The target was the sporulation protein YtxC, or a portion of it, with the sequence: MIAIHFEEERDCKQLYELLREYIERYADLGLGGKVESNGVETILLDYTNKQVSFYDSFHPLLSSVLTEHVIKTREDDWLLDIIESMFYFTDEEEQQQILMIARSILEGDRNDLPSLVPFFNRYAYIYEAFANSLEEETNFYYDPFLTFRLRDYGEMLIDCVEIAIDEYMLEQEYQNMIEDFRQYVQTKPSKYNEIYVVHDGTFSFYDQHFRKLAKDEVLFHLQEELIFEHSIELEEMVISPLVSMVPNIVHVFSDQPDHGVVVTIQAIFQERMKLYPYHHYEKKRLE

The starting 63-residue minibinder had the sequence: MSSEESQKTFVAFFMQIGSLEIRIDRLEESGNGDEEQIEELKEELEEVEEELAEFIIEMAKER

Structure prediction before any mutation:
Amino acid sequence: MIAIHFEEERDCKQLYELLREYIERYADLGLGGKVESNGVETILLDYTNKQVSFYDSFHPLLSSVLTEHVIKTREDDWLLDIIESMFYFTDEEEQQQILMIARSILEGDRNDLPSLVPFFNRYAYIYEAFANSLEEETNFYYDPFLTFRLRDYGEMLIDCVEIAIDEYMLEQEYQNMIEDFRQYVQTKPSKYNEIYVVHDGTFSFYDQHFRKLAKDEVLFHLQEELIFEHSIELEEMVISPLVSMVPNIVHVFSDQPDHGVVVTIQAIFQERMKLYPYHHYEKKRLE
Amino acid sequence: MSSEESQKTFVAFFMQIGSLEIRIDRLEESGNGDEEQIEELKEELEEVEEELAEFIIEMAKER
């Protein structure tokens, strides 16, 4: 028999309902057990199947359900506490933006971030902590366990928030660039009436007569104050040269409307930008 | 199948189910979650639970 003891009535009730749902789901398959609760502070679990080992079935099930409950009920609050108390972000809107980035990292949705992603398999870490503390005959104290046995998880959350803050700051810098470039194109004299941007794996520029601009011609217009992407070669830049030319109309031919460069051109030039499928370029080239 | 291999298989299924349940819950709570994404995750969860049920049935036959 396993007895789980709670300091919070809410955890006891919520975890009892979750355990009951999972046990009922698998009862017809013979993985069932008995779950009882006083609804306030204790859950009693009794594994009743003698044909399948407790450690082969019920132990993994119980460990997984406890892990799910911790993440669903505590992770956001712990992340928010770290954001506010350790890193001093007190604005609710900023806190929510950082939280959403942190959640994306923990769920494995940020493959574009540094190779620290493998360290954020937090489900497995919490699972192993529960699994190592549960035996067939156990008095389990939920709240002390969260405090003393999930230290590595707490350290993971801190590392996650640090990465999320760095990403948040980069996103703010990107938005500031968009606004600065919008102001530049609104206030500076146009050097070309129309520019055509062709995207077929790389980006090429054409003038209003549909003549391809050589890289020298593109770089001639480049304004040093508009260089944002210091880590790439000047000849590979797309956004800064385009903004420096201040076109009244930008025609973009691309089959990837979600490409980062295409989205950025749209954000800067707004209604000045027109997007076409790539095959429209092929048709126009032949004219 | 050995008891150790069986345990590892159960562990893998329950971890996958738990992770999917967390993702679904978070998207539904936001109220701004993509309904197509939520439906895809629920279909994946259903598929994993069906695979678990088949595994349990297969284990019972080996006894």
């Amino acid at each position: 028999m396993i007895a789980i003891h709670f300091e919070e009535e809410r955890d006891c009730k919520q975890l009892y309902e979750l355990l009951r749902e999972y046990i009922e789901r698998y009862a017809d398959l013979g993985l069932g057990g008995k779950v009882e609760s006083n609804g306030v502070e204790t859950i009693l679990l009794d594994y009743t199947n003698k044909q399948v080992s407790f450690y082969d079935s019920f132990h993994p099930l119980l460990s997984s359900v406890l892990t799910e409950h911790v993440i669903k009920t505590r992770e956001d609050d712990w992340l928010l506490d770290i954001i506010e108390s350790m890193f001093y972000f007190t604005d609710e809107e900023e806190q929510q933006q950082i939280l959403m980035i942190a959640r994306s990292i923990l769920e494995g949705d940020r493959n574009d971030l540094p190779s620290l992603v493998p360290f954020f398999n937090r489900y497995a870490y919490i699972y192993e902590a529960f699994a190592n503390s549960l035996e067939e005959e156990t008095n389990f104290y939920y709240d002390p366990f969260l405090t003393f046995r999930l230290r590595d998880y707490g350290e993971m959350l801190i590392d996650c928030v640090e990465i999320a803050i760095d990403e948040y700051m980069l996103e703010q810098e990107y938005q500031n660039m968009i606004e600065d470039f919008r102001q530049y194109v609104q206030t500076k004299p146009s050097k070309y009436n129309e520019i055509y941007v062709v995207h077929d794996g790389t980006f090429s520029f054409y003038d209003q007569h549909f003549r391809k601009l050589a890289k020298d011609e593109v770089l001639f217009h480049l304004q040093e104050e508009l260089i944002f992407e210091h880590s790439i070669e000047l000849e590979e830049m797309v956004i800064s040269p385009l903004v420096s030319m201040v076109p009244n109309i930008v025609h973009v031919f691309s089959d990837q409307p979600d490409h980062g460069v295409v989205v950025t051109i749209q954000a800067i030039f707004q209604e000045r930008m027109k997007l076409y499928p790539y095959h429209h370029y092929e048709k126009k080239r032949l004219e | 199948m050995s008891s150790e291999e069986s345990q590892k298989t159960f562990v893998a299924f329950f971890m996958q189910i738990g992770s999917l349940e967390i993702r679904i819950d978070r998207l539904e709570e936001s109220g701004n979650g993509d309904e197509e994404q939520i439906e895809e995750l629920k279909e994946e969860l259903e598929e994993v639970e069906e695979e678990l049920a088949e595994f349990i049935i297969e284990m019972a036959k080996e006894r």

All structures and effects were computed rather than measured, with each outcome obtained by comparing predicted interfaces.

In trial 1, G18A in helix 1 of the binder was strongly disfavored by the calculation. Glycine had only grazed target S64, E68 and Y123, whereas alanine packed against E68 and Y123. Contacts shifted along the helix: binder D25 gained a salt bridge to target K72, but binder F10 and V11 lost their packing on target L31 and P60, respectively. Even a methyl group may have been enough to change how the helix sat.

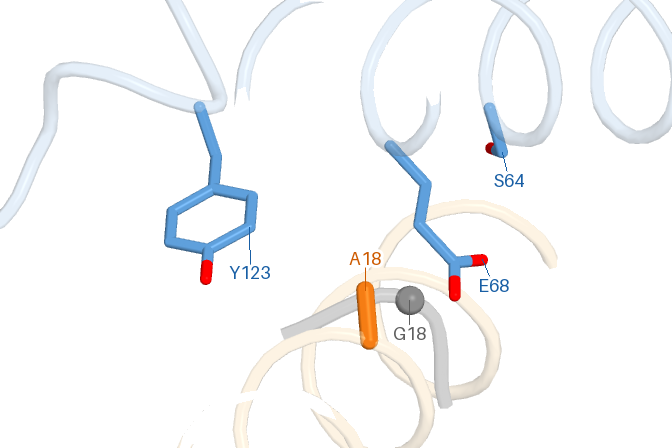
G18A with target S64, E68 and Y123, showing the old side chain in gray, the new one in orange and target residues in blue. These views use one predicted model apiece and draw its polar contacts as dashes; a bond that most other predictions lack is treated as absent in the text.

Trial 2 introduced M15K in helix 1 and was predicted to weaken binding. Methionine had rested on target Y123, A124 and Y127. Lysine kept both tyrosine contacts and formed a salt bridge with target E128 but lost A124, suggesting that this patch preferred nonpolar coverage to an added charge pair.

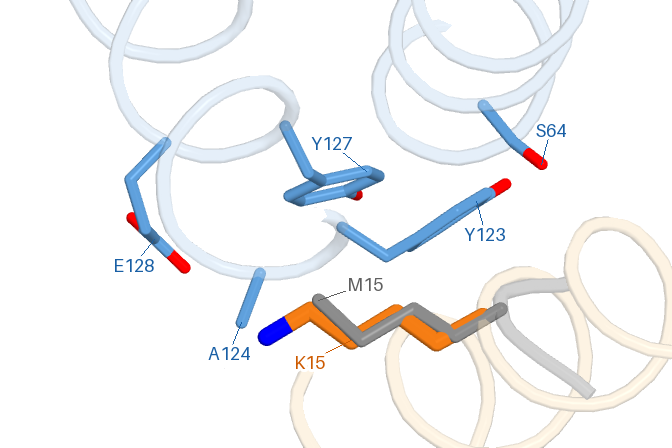
M15K with target Y123, A124, Y127 and E128.

With I17Q in helix 1, trial 3, the modelled interface deteriorated. Packing on target Y22 gave way to a hydrogen bond with target Y26, and among other shifts, binder F14 lost its backbone hydrogen bond to target S64. The polar amide probably made a poor substitute for isoleucine's hydrophobic contact with the aromatic ring.

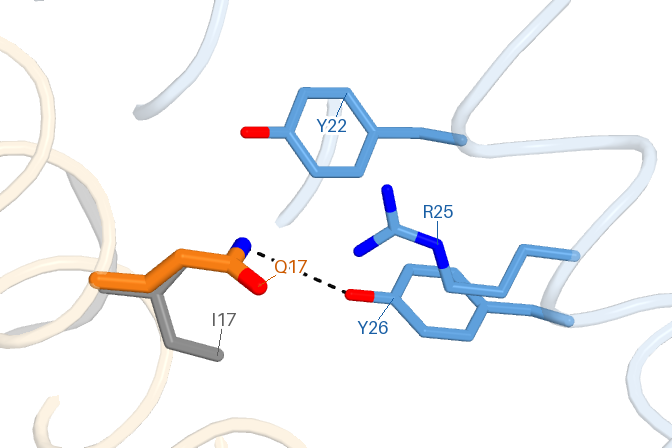
I17Q with target Y22, R25 and Y26.

In trial 4, the helix 1 mutation S19A was predicted to weaken binding substantially. Serine and alanine both made only marginal contact with target Y123, so the contacts did not explain the cost of removing the hydroxyl.

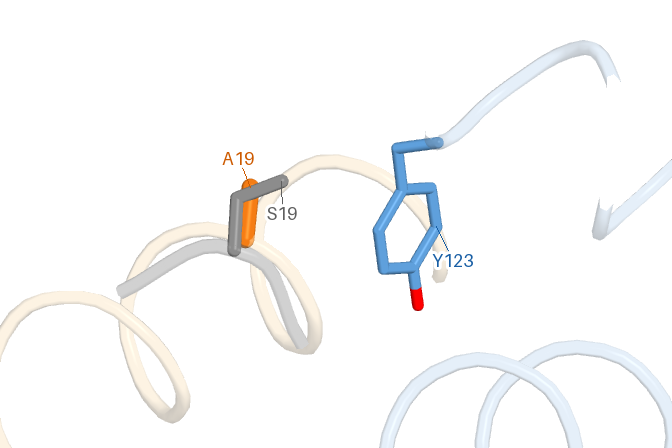
S19A beside target Y123.

Trial 5 placed V11W in helix 1, and the modelled interface deteriorated sharply. Valine had packed against both P60 and Y127 of the target, while tryptophan retained only Y127. The bulky indole was probably unable to settle where the compact valine had fitted.

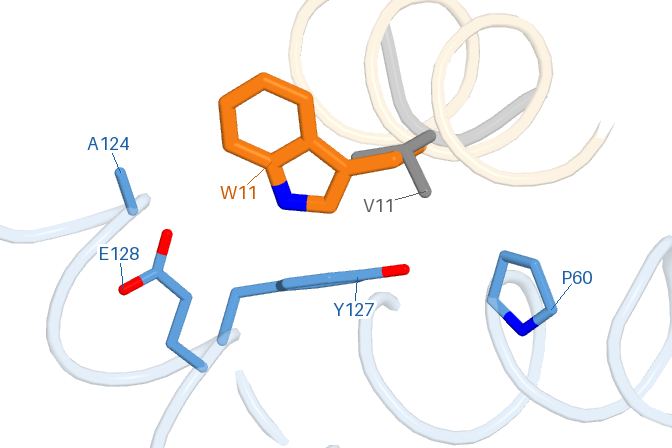
V11W with target P60, A124, Y127 and E128.

Trial 6 combined Q37K and M59V in helix 2, and the calculation favored the pair. Position 37 had no persistent target contact before or after. At position 59, valine packed on target V52, which methionine had only brushed. Binder R63 also gained a salt bridge to target D56, while binder F10 lost its packing on target L31. The new hydrophobic contact was a plausible contributor, but neither mutation was tested alone. Both were carried into the parent sequence.

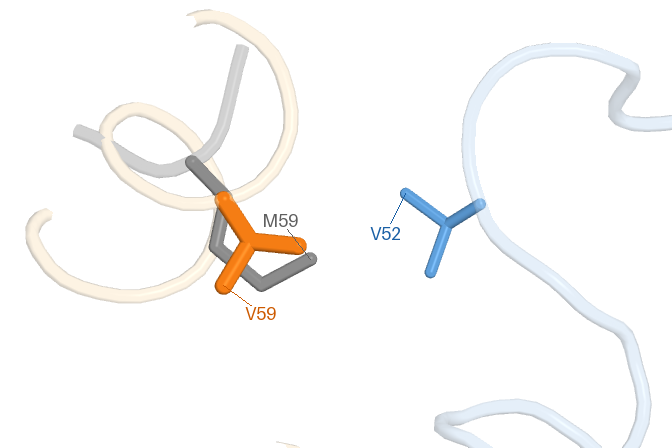
M59V beside target V52.

In trial 7, M15E in helix 1 was disfavored relative to the new parent sequence. Glutamate stayed against target Y123 and A124 but lost Y127, and binder Q7 lost its hydrogen bond to the target Y55 backbone. Charges of both signs had now given up part of methionine's packing, consistent with a preference for a nonpolar side chain here.

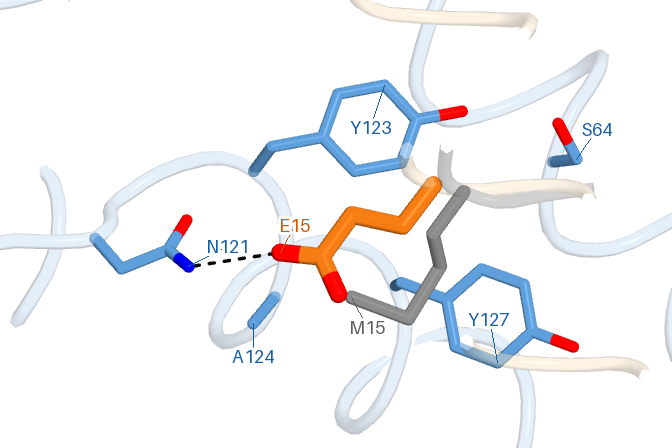
M15E with target Y123, A124 and Y127.

Trial 8 paired F14R in helix 1 with R63L at the C terminus and was strongly disfavored. In the parent sequence, F14 packed among target Y26, P60 and L61, and R63 formed a salt bridge with target D56. The mutant could not be placed reliably on the target, leaving its contacts unknown. Putting a charge into a hydrophobic site was a likely liability, although its effect could not be separated from that of R63L.

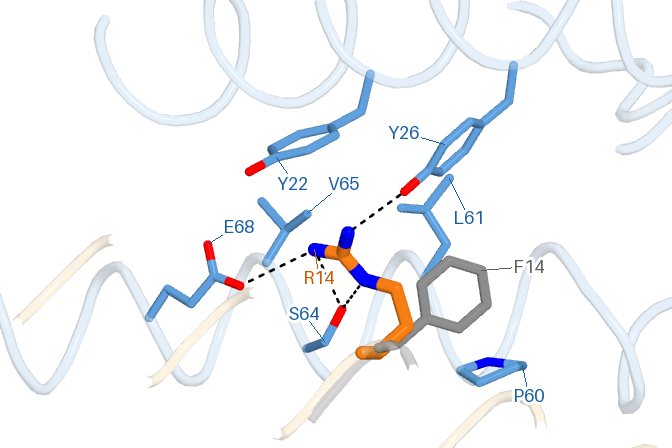
F14R with target Y26, P60, L61 and S64 among the surrounding residues.

In trial 9, E29G in helix 1 and L52Y in helix 2 were together predicted to weaken binding. Glycine removed a salt bridge to target R103, along with a potentially repulsive approach to target D76. Tyrosine kept leucine's contact with target Y26 and added L29, but binder S3 lost its hydrogen bond to target D56. The missing salt bridge, glycine's low helix propensity or the larger ring could each have contributed.

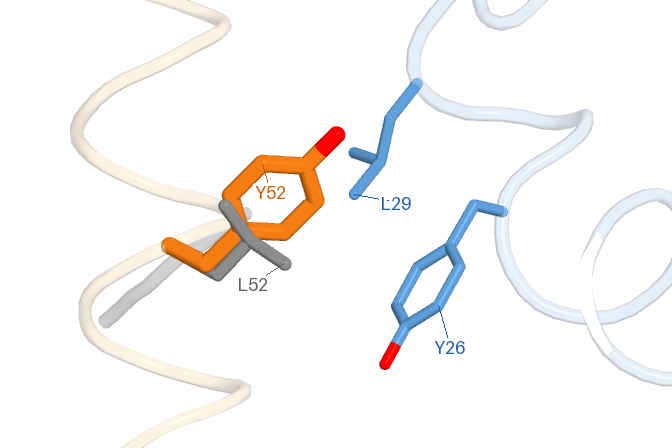
L52Y with target Y26 and L29.

Trial 10 introduced Q7V in helix 1 and E49Y in helix 2, and the modelled interface deteriorated markedly. Valine still packed on target D56 but lost glutamine's packing on target Y55 and its hydrogen bond to that residue's backbone. Tyrosine replaced a salt bridge to target R25 with packing, and binder E21 also lost its bridge to R25. Polar interactions thus disappeared at both sites, and either could have accounted for the decline.

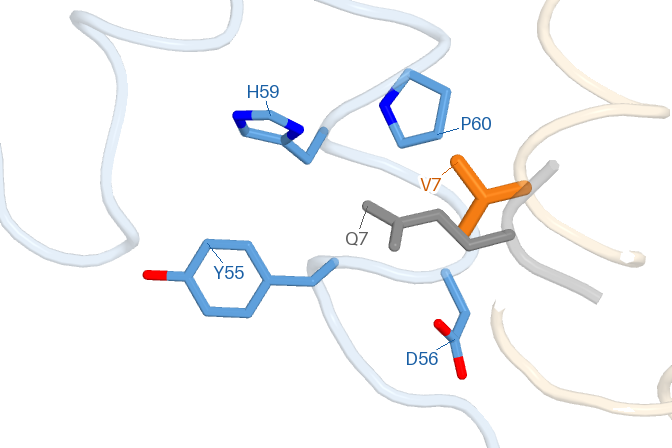
Q7V with target Y55, D56, H59 and P60.

In trial 11, S19W in helix 1 was disfavored by the calculation. Despite its size, tryptophan only skimmed target E107 and Y123, adding little to serine's glancing contact with Y123. These contacts offered no clear reason for the result.

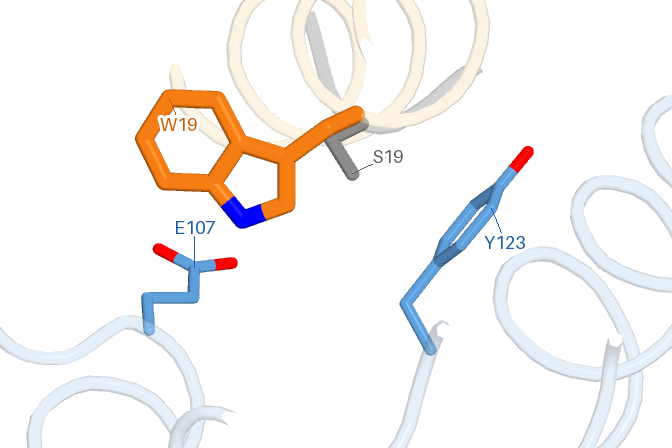
S19W with target E107 and Y123.

The helix 1 mutation R26S, tested in trial 12, was predicted to weaken binding. Arginine had formed salt bridges with target E75, D76 and E107, despite lying near the positively charged target R103 and R122. Serine scarcely reached R103 and E107, and binder I22 lost its packing on target K72. A long, basic side chain appeared better able to engage this acidic cluster.

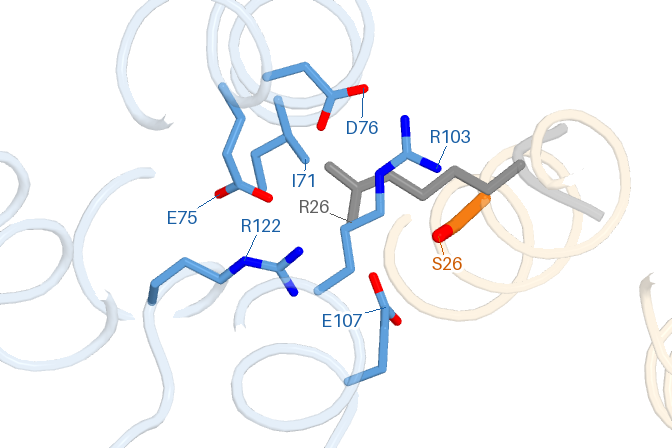
R26S with target E75, D76, R103, E107 and R122.

With Q7R in helix 1, trial 13, the modelled interface improved. Arginine preserved the hydrogen bond to the target Y55 backbone and the packing on D56, and it added a hydrogen bond to target H59, although it no longer packed on Y55. In helix 2, binder I56, I57 and A60 gained contacts with target Y26, L29 and G30, respectively, while binder E21 lost its salt bridge to target R25. Arginine's reach and multiple hydrogen-bond donors probably let it link Y55 and H59. The mutation joined Q37K and M59V in the parent sequence.

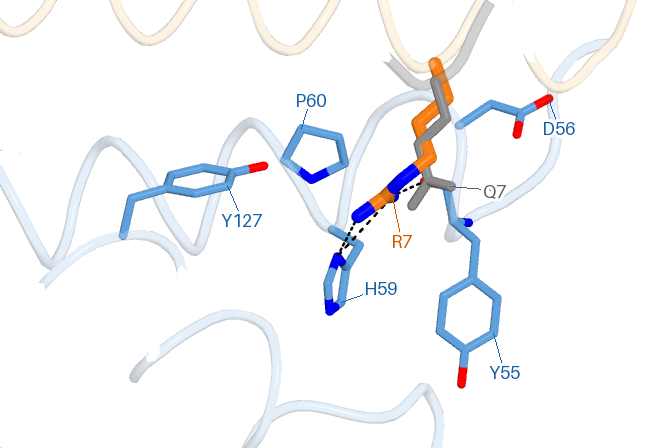
Q7R with target Y55, D56, H59, P60 and Y127.

Trial 14 combined S3Y and R26Y, both in helix 1, and was predicted to weaken binding greatly. At position 3, the hydrogen bond to target D56 was reduced to a faint contact. At position 26, tyrosine packed on target R103 and E107 and hydrogen-bonded to D109, but arginine's salt bridges were gone. Binder R7 also lost its bond to target H59. The result was consistent with a role for positive charge at position 26, though S3Y may have shared responsibility.

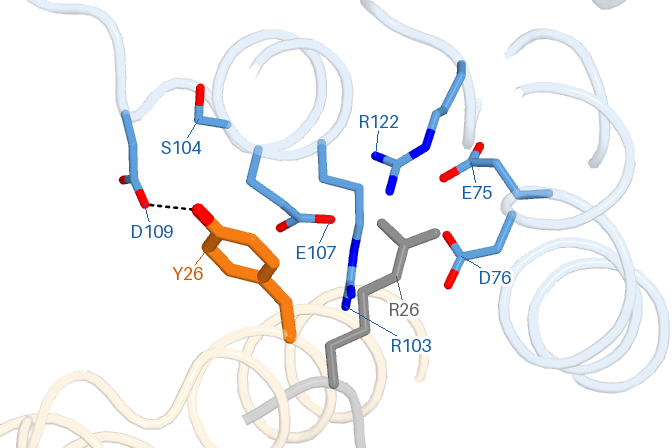
R26Y with target E75, D76, R103, E107 and D109.

In trial 15, A60L in helix 2 left the modelled interface about as favorable as before. Leucine kept alanine's contact with target G30 and added packing and a backbone hydrogen bond to target Q51. However, binder R7 lost its hydrogen bonds to target Y55 and H59, as did binder F14 to target S64. Gains on one helix may have been offset by losses on the other, and the mutation was not retained.

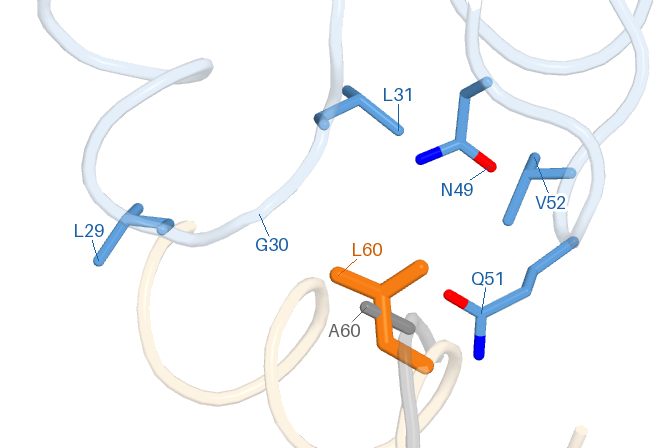
A60L with target G30, Q51 and neighboring residues.

Trial 16 paired S19L with R26S in helix 1, and predicted binding was essentially unchanged. Leucine packed on target Y123, which serine had only grazed, while position 26 again lost its salt bridges. Binder E21 gained a bridge to target K72. Because R26S alone had been disfavored, leucine may have compensated, but that earlier comparison used a different parent sequence. Neither mutation was kept.

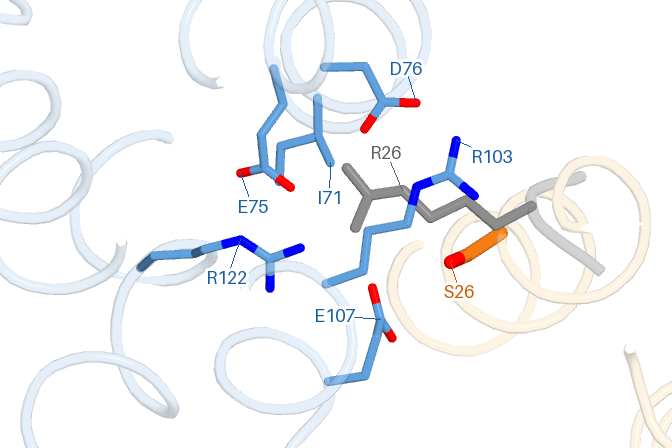
R26S with target I71, E75, D76, R103, E107 and R122.

In trial 17, E29K in helix 1 was neither favored nor disfavored. Glutamate had formed a salt bridge with target R103 while lying near the like-charged target D76, whereas lysine made only slight contact with target K72. Removing an attraction and a repulsion together may have had little net effect. The parent sequence was retained.

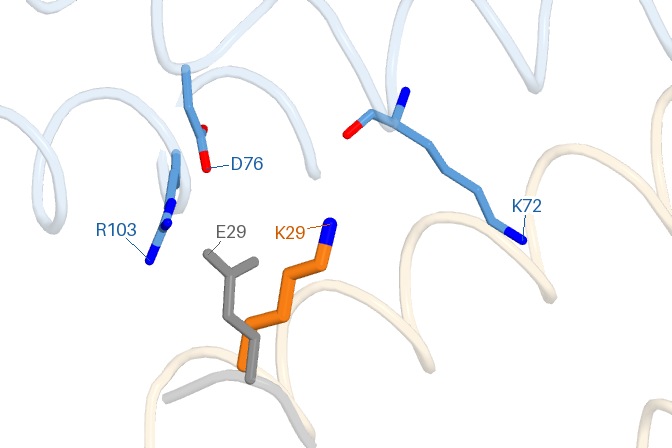
E29K with target K72, D76 and R103.

The best design was therefore that of trial 13, carrying Q7R, Q37K and M59V. It was strongly favored over the starting design, and its interface was predicted with confidence. Its sequence was: MSSEESRKTFVAFFMQIGSLEIRIDRLEESGNGDEEKIEELKEELEEVEEELAEFIIEVAKER

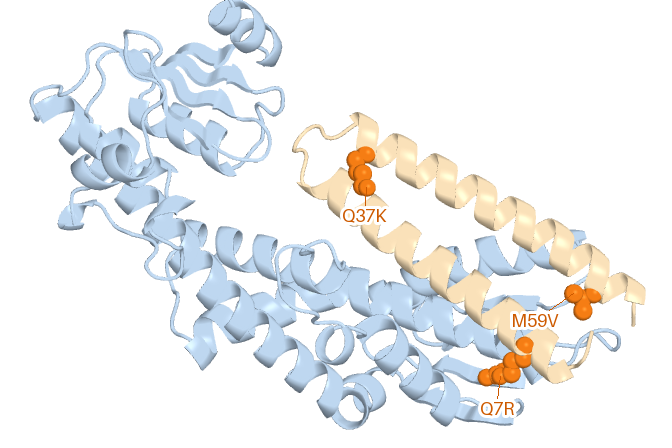
The final complex, with the target in pale blue, the binder in pale orange and the side chains introduced by Q7R, Q37K and M59V as orange spheres.

Overall, the predictions favored a binder with a closely fitted hydrophobic face on helix 1. This comprised compact V11 against target P60 and Y127, aromatic F14 among target Y26, P60 and L61, nonpolar M15 across target Y123, A124 and Y127, and aliphatic I17 on target Y22. Glycine was preferred to alanine at position 18, and binder I22, which was never varied, extended the packing to target I71 and K72. Long, basic side chains were favored at either end of this face, with binder R7 hydrogen-bonding to target Y55 and H59, and binder R26 engaging target E75, D76 and E107. Helix 2 added nonpolar packing through L52, I56, I57, V59 and A60, as well as a salt bridge from E49 to target R25.

The calculations argued against added bulk at binder positions 11 and 18, charge at 15, glutamine at 17, alanine or tryptophan in place of S19, and shortening R26 to serine on its own. Arginine at 14 and the loss of polar contacts at 3, 7 and 49 were also suspect, although the evidence came only from paired mutations.